Mutating a minibinder against a molybdopterin-binding oxidoreductase protein

Target sequence: MMTKLEITWKNYDSKILDHNQLTQLPADFHISDISKMISGRQGSGLKFRRLLESLKPDGTAIEKISLQASHDKFEKSIQWQLIPEEAVLVYEINGEEIPVEQGGPCRLYVPGTVVCGLAELDNCVNVKHLDRIDVELATV

Starting binder sequence: NRILLEGMSIRRVEEDENGRYTILFADGDDPQDEAILREQLPDYEIRKVEEDGRPYFEVTVPKEVFEQILQ

Here is the predicted structure of the unmutated complex.
């Protein structure tokens, strides 16, 4: 199994990140042990907001994201301002790529309170099998 | 007062005619998720179900328990 995460931006080139590219990001992007932030969870990953802000096209602002798991055709859209700084994109468990049966290629974990209003009865942003993020950029 | 299912990946929530909520969690073969569900919802049956050849955990809870999950 090879990790691939596709990030798309309307009117800009997509980015596809494989496992090596994720591991090679600077150390201050990484969280080596998510169990200190998310009780009962193992893994390591990236500061999610930092990742997307670093990859967005110059001069743009993220307004909304669509988190997708092609594995079971799941999609969840959420306003960017609702994603907390503590959100983690997890791409490794025990130093290895995450197999499909453990939620690979990537998992988005949002520690703390589930951010769903009364009109939103689903768990908003914790996504297993995350392999694609479609990003809506704010109009200038 | 709170039920903490941190990091769980909810795929679907359905309310039945009796005000109970059935929650479908991705990957009904994930041992980490199973351990959390058994710890946090010890009084409720955790069912392993299959949809389109893919396993899920399914739990049915009353409204007050569902609201504790949403906190």
């Amino acid at each position: 199994m090879m990790t691939k995460l596709e990030i798309t931006w309307k009117n800009y080139d997509s980015k596809i990140l494989d496992h090596n590219q994720l591991t090679q990001l600077p150390a201050d992007f990484h969280i080596s042990d998510i169990s200190k932030m998310i009780s009962g969870r193992q893994g390591s990953g990236l500061k999610f907001r930092r990742l997307l802000e670093s990859l967005k096209p110059d001069g743009t602002a993220i307004e909304k994201i669509s988190l997708q798991a092609s594995h079971d055709k799941f999609e969840k859209s959420i306003q960017w301002q609702l994603i907390p700084e503590e959100a983690v994109l997890v791409y490794e468990i025990n130093g290895e790529e995450i197999p499909v049966e453990q939620g690979g290629p990537c998992r988005l974990y949002v520690p703390g309170t589930v951010v769903c209003g009364l009109a939103e009865l689903d768990n908003c942003v914790n996504v297993k099998h995350l392999d694609r993020i479609d990003v809506e950029l704010a109009t200038v | 007062n709170r039920i903490l299912l941190e990091g769980m990946s909810i795929r679907r929530v359905e309310e039945d005619e009796n005000g109970r909520y059935t929650i479908l969690f991705a990957d009904g073969d994930d041992p980490q998720d199973e351990a959390i569900l058994r710890e946090q919802l010890p009084d409720y049956e955790i069912r392993k179900v299959e949809e389109d050849g893919r396993p899920y955990f399914e739990v049915t809870v009353p409204k007050e328990v569902f609201e504790q999950i949403l906190q």

The target comes from an oxidoreductase molybdopterin-binding domain-containing protein of Planctomycetaceae. The site centres on its positively charged Arg41, Arg107 and Lys128, which the 71-residue binder meets with Asp27, Asp30 and Asp33. All structures and outcomes here are computed, with no experimental confirmation. Each mutant is compared with the working design, the best so far, beginning with the starting binder.

What does M8A do in the binder's loop?

Prediction: The modelled interface deteriorates. Met8 only grazes target Arg41, Asn123 and Asn126, yet the alanine mutant cannot be placed reliably. Such faint contacts do not explain the loss.

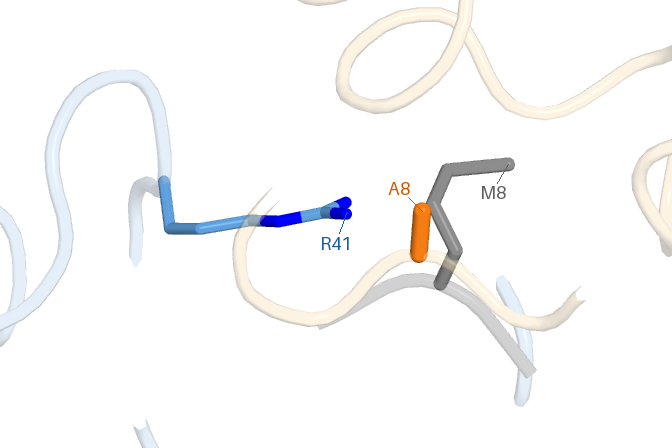
M8A near target Arg41, with the old side chain gray, the new one orange and the target blue. Each close-up shows one of several predicted models, with close polar atoms joined by dashes; the text follows the consensus of the predictions, so the two can differ.

How does E6F fare in the same loop?

Prediction: It underperforms in silico. Glu6 hydrogen-bonds through its backbone to target Arg41; with an aromatic ring replacing the acid, no dependable pose emerges.

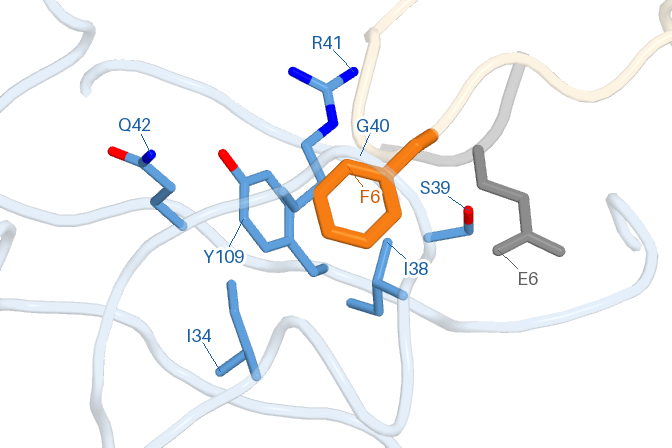
E6F overlaid on the earlier pose, near target Ile38, Arg41 and Tyr109.

What follows from I10T in the loop, A26E in the second strand and Q32Y in the first helix?

Prediction: The modelled interaction gets weaker. Originally, Ile10 rests against target Asn123, Ala26 brushes target Lys128, and Gln32 meets target Arg41 and the Gly40 backbone. The mutant's placement is uncertain, and no single mutation can be blamed.

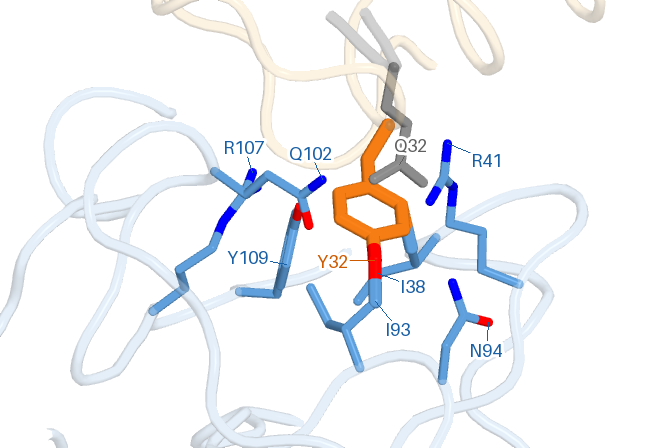
Q32Y near target Arg41, Ile93 and Arg107.

What if a loop acid turns hydrophobic, as in D27I?

Prediction: The modelled interface deteriorates. Asp27 forms a salt bridge with target Lys128 and a hydrogen bond to target His129. An isoleucine side chain can make neither, which may be why no reliable pose remains.

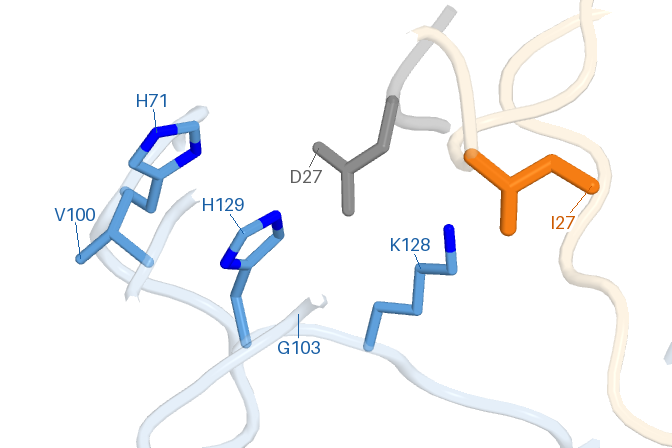
D27I overlaid on the earlier pose, near target Lys128 and His129.

How do S9R, A26F and the C-terminal Q71V act together?

Prediction: Performance in silico is about unchanged. The binder shifts, and Arg9 lies against target Cys124 and Asn126, replacing serine's hydrogen bonds to the target backbone at Asn126 and Lys128. Phe26 reaches target Cys116 and Cys124, and Val71 pairs its backbone with target Gly112 and Thr113, but Ile10 loses its packing. The starting binder stays.

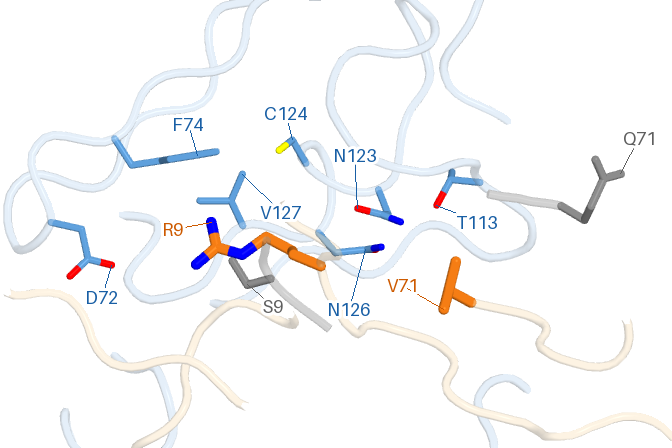
S9R and Q71V near target Thr113, Cys124 and Asn126.

And S9R with K63R in the second helix and L70V in the tail?

Prediction: The modelled interaction holds roughly steady. Arg9 settles against target Asn123, Cys124 and Asn126, while Gln32 stops packing against target Arg41. Neither Arg63 nor Val70 makes lasting contact, and nothing is carried forward.

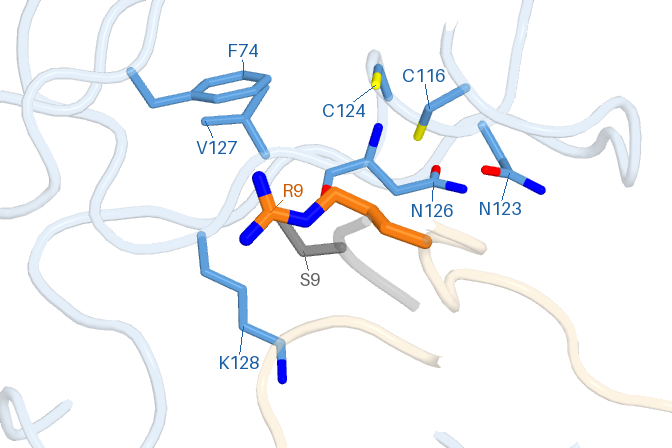
S9R near target Asn123, Cys124 and Asn126.

What comes of the adjacent loop mutations G7A, M8E and S9R?

Prediction: The mutant underperforms in silico. Gly7 normally bonds through its backbone to target Arg41, but now the pose is unresolved. Since S9R is tolerated in other mutants, suspicion falls on losing glycine's flexibility or methionine's side chain.

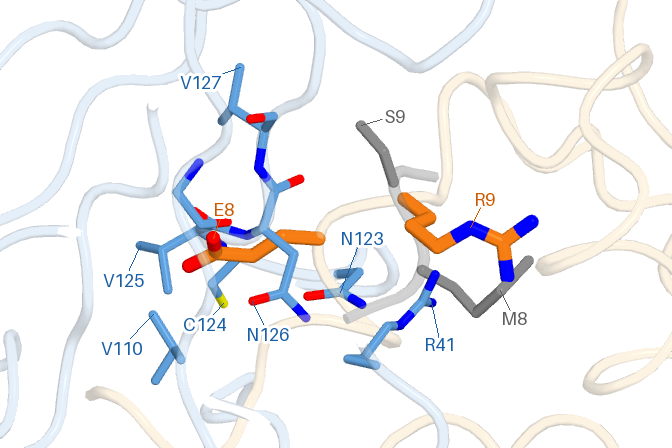
M8E and S9R overlaid on the earlier pose, near target Arg41, Asn123 and Asn126.

What happens when S9R and A26F come with Q32E?

Prediction: The modelled interface improves, and this becomes the working design. Unlike neutral glutamine, Glu32 forms salt bridges with target Arg41 and Arg107. Arg9 lies along target Asn123, Cys124 and Asn126, Phe26 covers target Cys116, and Ile10 pairs backbones with that cysteine. The added acid plausibly helps, though no mutant isolates it.

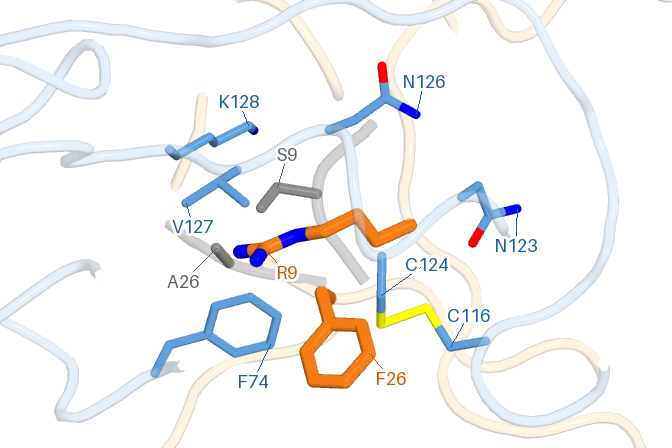
S9R and A26F near target Cys116, Asn123 and Cys124.

How does I36Y in the first helix fare with L70Y and Q71S?

Prediction: The modelled interaction gets weaker. Tyr36 touches target Gly40 and Arg41 just as isoleucine does, and Tyr70 leans on target Thr113, which Ser71 leaves. Binder Glu32 loses its salt bridge to target Arg41, a possible contributor.

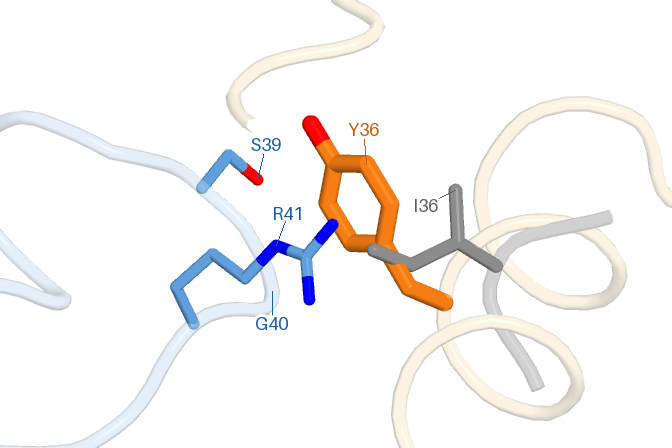
I36Y near target Ser39, Gly40 and Arg41.

What about M8A, I36F and Q71V together?

Prediction: The modelled interface deteriorates sharply. Ile36's packing against target Gly40 and Arg41 gives way to an uncertain pose. M8A is unfavorable alone, so the result says little about the other two mutations.

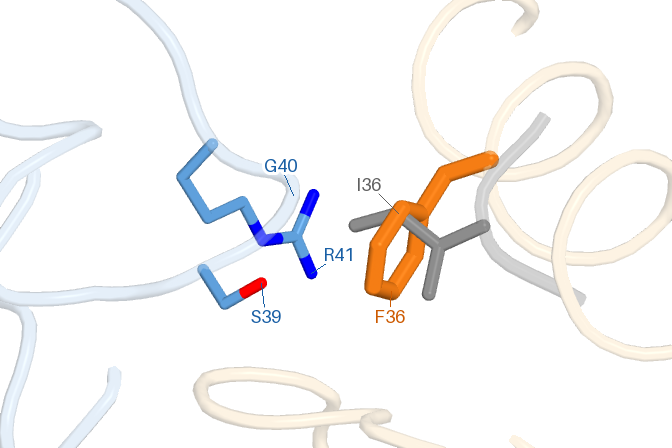
I36F near target Ser39, Gly40 and Arg41.

What results from R9T and E32Q, with R11S in the first strand?

Prediction: This mutant underperforms badly in silico. It removes the arginine lying along target Asn123, Cys124 and Asn126 and the charge paired with target Arg41 and Arg107, and cannot be placed with confidence. Binder Arg11 has no stable contact at this stage, making the other mutations likelier causes.

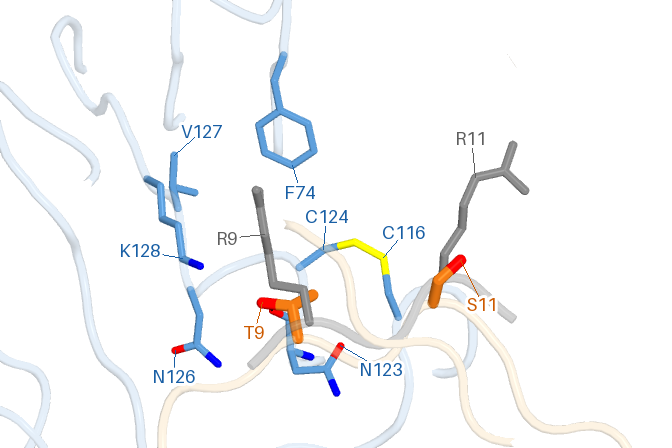
R9T and R11S near target Asn123, Cys124 and Asn126.

How does E6F behave alongside I36F and E39D in the first helix?

Prediction: The modelled interaction gets stronger, and all three mutations are kept. Where Glu6 packs only against target Ile38, Phe6 nestles among target Met37, Ile38, Glu86, Tyr109, Val110 and Pro111, a largely hydrophobic patch suited to a ring. Phe36 extends isoleucine's contacts to target Ile38 and Ser39. Asp39 hydrogen-bonds to target Ser39 and the Gly40 backbone, whereas Glu39 makes no steady contact. Because E6F alone sets the starting binder back, its value apparently depends on the surrounding sequence.

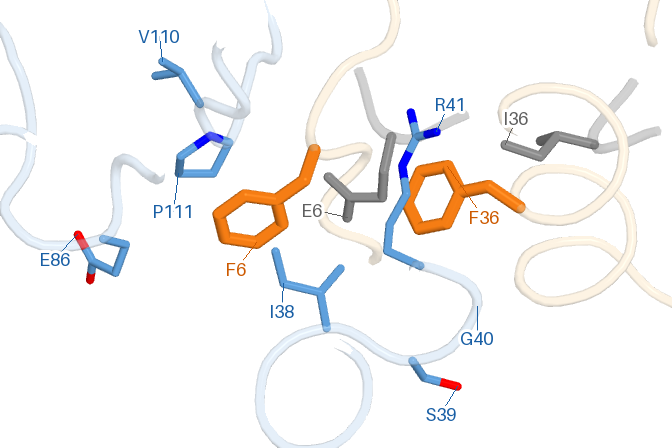
E6F and I36F near target Ile38, Arg41 and Pro111.

What do I10V, D30E and F36H do?

Prediction: The modelled interface deteriorates greatly. In the working design, Ile10 touches target Val115 and Asn123, Asp30 bridges target Arg107 and Lys128, and Phe36 covers the target loop from Ile38 to Arg41. Altering them together leaves no trustworthy pose and no way to divide the blame.

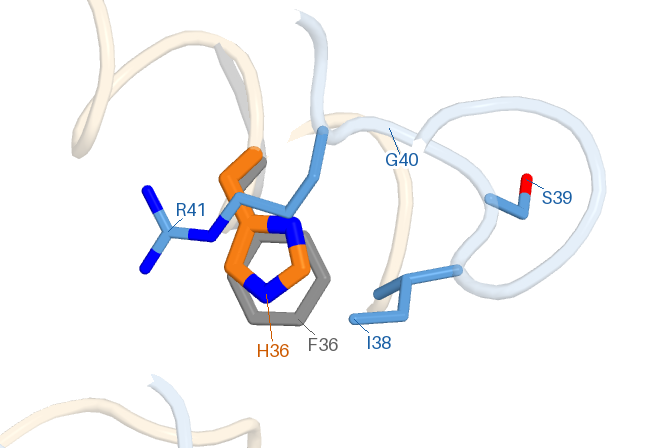
F36H overlaid on the earlier pose, near target Ile38 to Arg41.

What is the effect of V13Y in the first strand?

Prediction: It underperforms in silico. Tyrosine presses against target Val115, which valine only skims, but Phe6 loses target Met37 and Phe36 loses target Ile38 and Ser39. The added bulk may disturb the fit elsewhere.

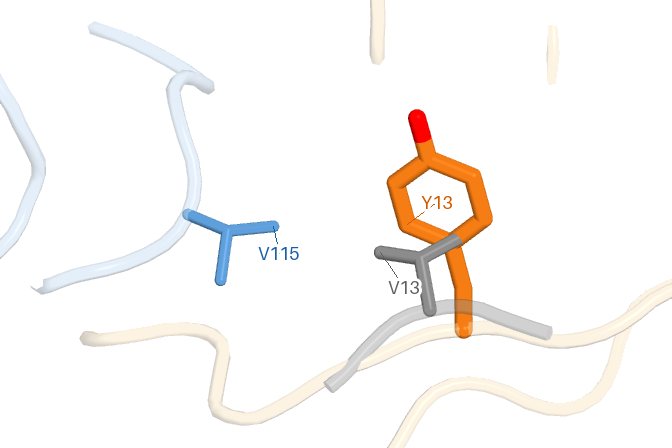
V13Y near target Val115.

How does Q40Y fare in the first helix?

Prediction: The modelled interaction gets much weaker. Gln40 hydrogen-bonds to the backbone of target Ser39, while tyrosine finds no lasting partner. The binder shifts, and Phe6 loses target Met37, Glu86 and Tyr109, suggesting that glutamine helps hold the alignment.

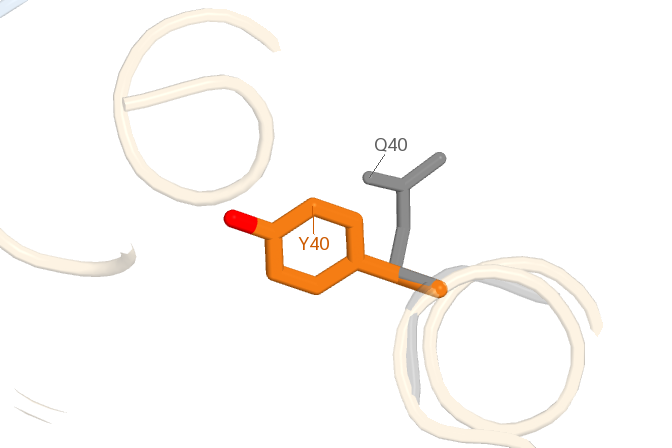
Q40Y, with the old binder overlaid on the new pose.

What does the loop mutation D30E do alone?

Prediction: The modelled interface deteriorates severely. Asp30's salt bridges with target Arg107 and Lys128 vanish, and Glu30 merely brushes target Glu101, Gln102, Gly103 and Lys128. The charge is unchanged, so the extra methylene probably misplaces the carboxylate.

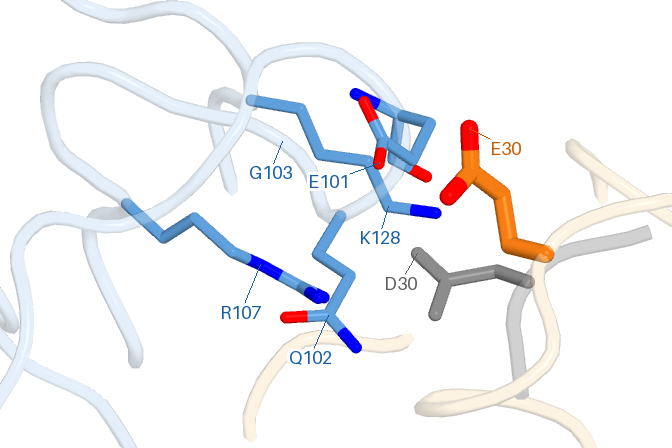
D30E near target Gln102, Arg107 and Lys128.

What follows from G7W, I10E and F36Q?

Prediction: In silico, the mutant underperforms by a wide margin. Gly7, whose backbone bonds to target Arg41 and Asn126, becomes bulky, while the hydrophobic residues against target Val115 and Ile38 turn charged or polar. Any of these could explain why no reliable pose appears.

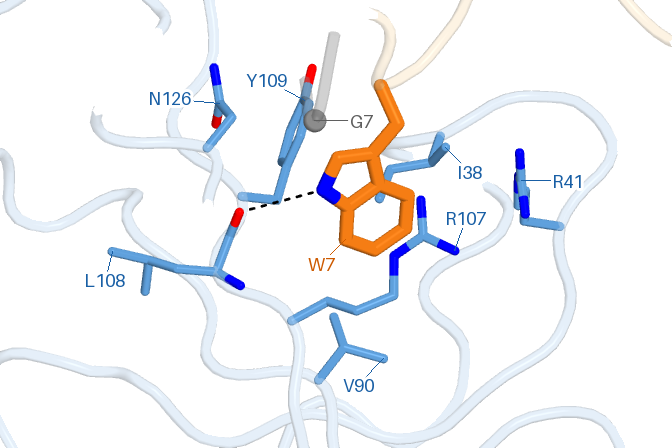
G7W near target Arg41, Tyr109 and Asn126.

What happens when R11E reverses a charge?

Prediction: It outperforms the working design in silico and replaces it. Both side chains only graze target Val115, so direct contacts do not explain the gain. Less positive charge may suit this basic site at longer range.

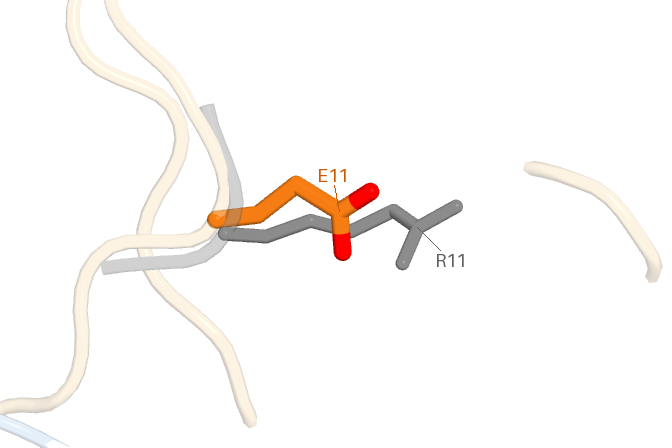
Close-up of R11E.

What does Q40L do?

Prediction: The modelled interaction gets weaker. Leucine cannot reproduce glutamine's hydrogen bond to the backbone of target Ser39, and Phe36 slips off target Ile38 and Ser39. As with tyrosine, losing that polar link seems costly.

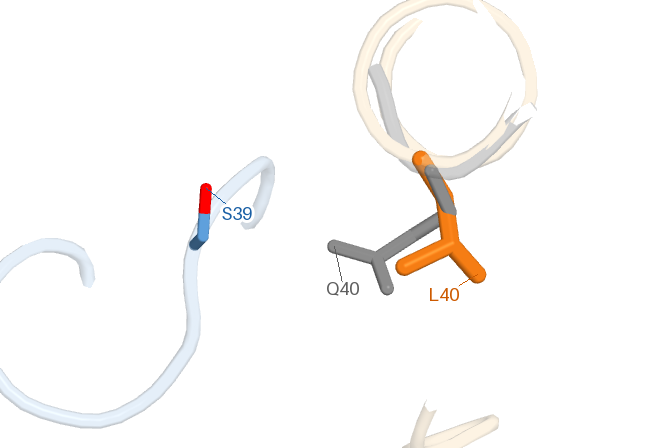
Q40L near target Ser39.

The best design overall carries E6F, S9R, R11E, A26F, Q32E, I36F and E39D. It far outperforms the starting binder in silico, and its interface is predicted with confidence.

Final sequence: NRILLFGMRIERVEEDENGRYTILFFDGDDPEDEAFLRDQLPDYEIRKVEEDGRPYFEVTVPKEVFEQILQ

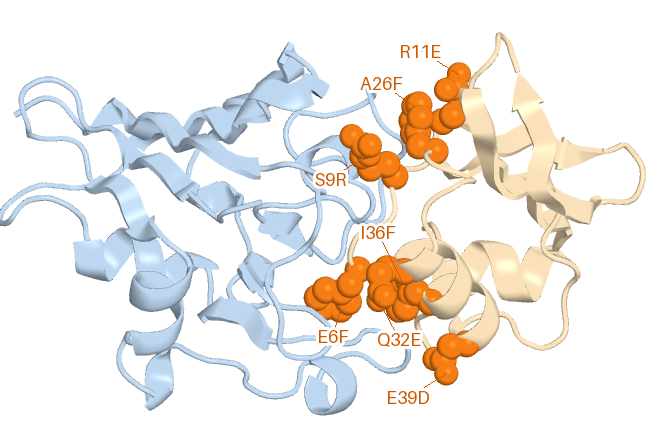
The final complex, with the target pale blue, the binder pale orange and the mutated side chains as orange spheres.

The predictions favor a binder that answers target Arg41, Arg107 and Lys128 with well-placed acids. Binder Asp27, Asp30 and Asp33 supply the salt bridges, and position 30 prefers aspartate to glutamate. Glutamate also outperforms arginine at position 11. Glu32 arrives in a favorable combination, although its salt bridges do not persist in the final model.

Around these charges, the predictions favor hydrophobic packing: Phe6 in the patch around target Tyr109, Phe36 over target Ile38 to Arg41, Ile10 against target Val115 and Phe26 against target Cys116. The long side chain of Arg9 lies along target Asn123, Cys124 and Asn126, while polar Asp39 and Gln40 hydrogen-bond to target Ser39. The phenylalanines, Arg9 and Asp39 are supported only in combination.

The models argue against replacing binder Met8, making position 27 hydrophobic, lengthening Asp30, putting tyrosine at position 13, or trading Gln40 for leucine or tyrosine. Gly7 and Ile10 also look best left alone, as every combination that alters either underperforms in silico.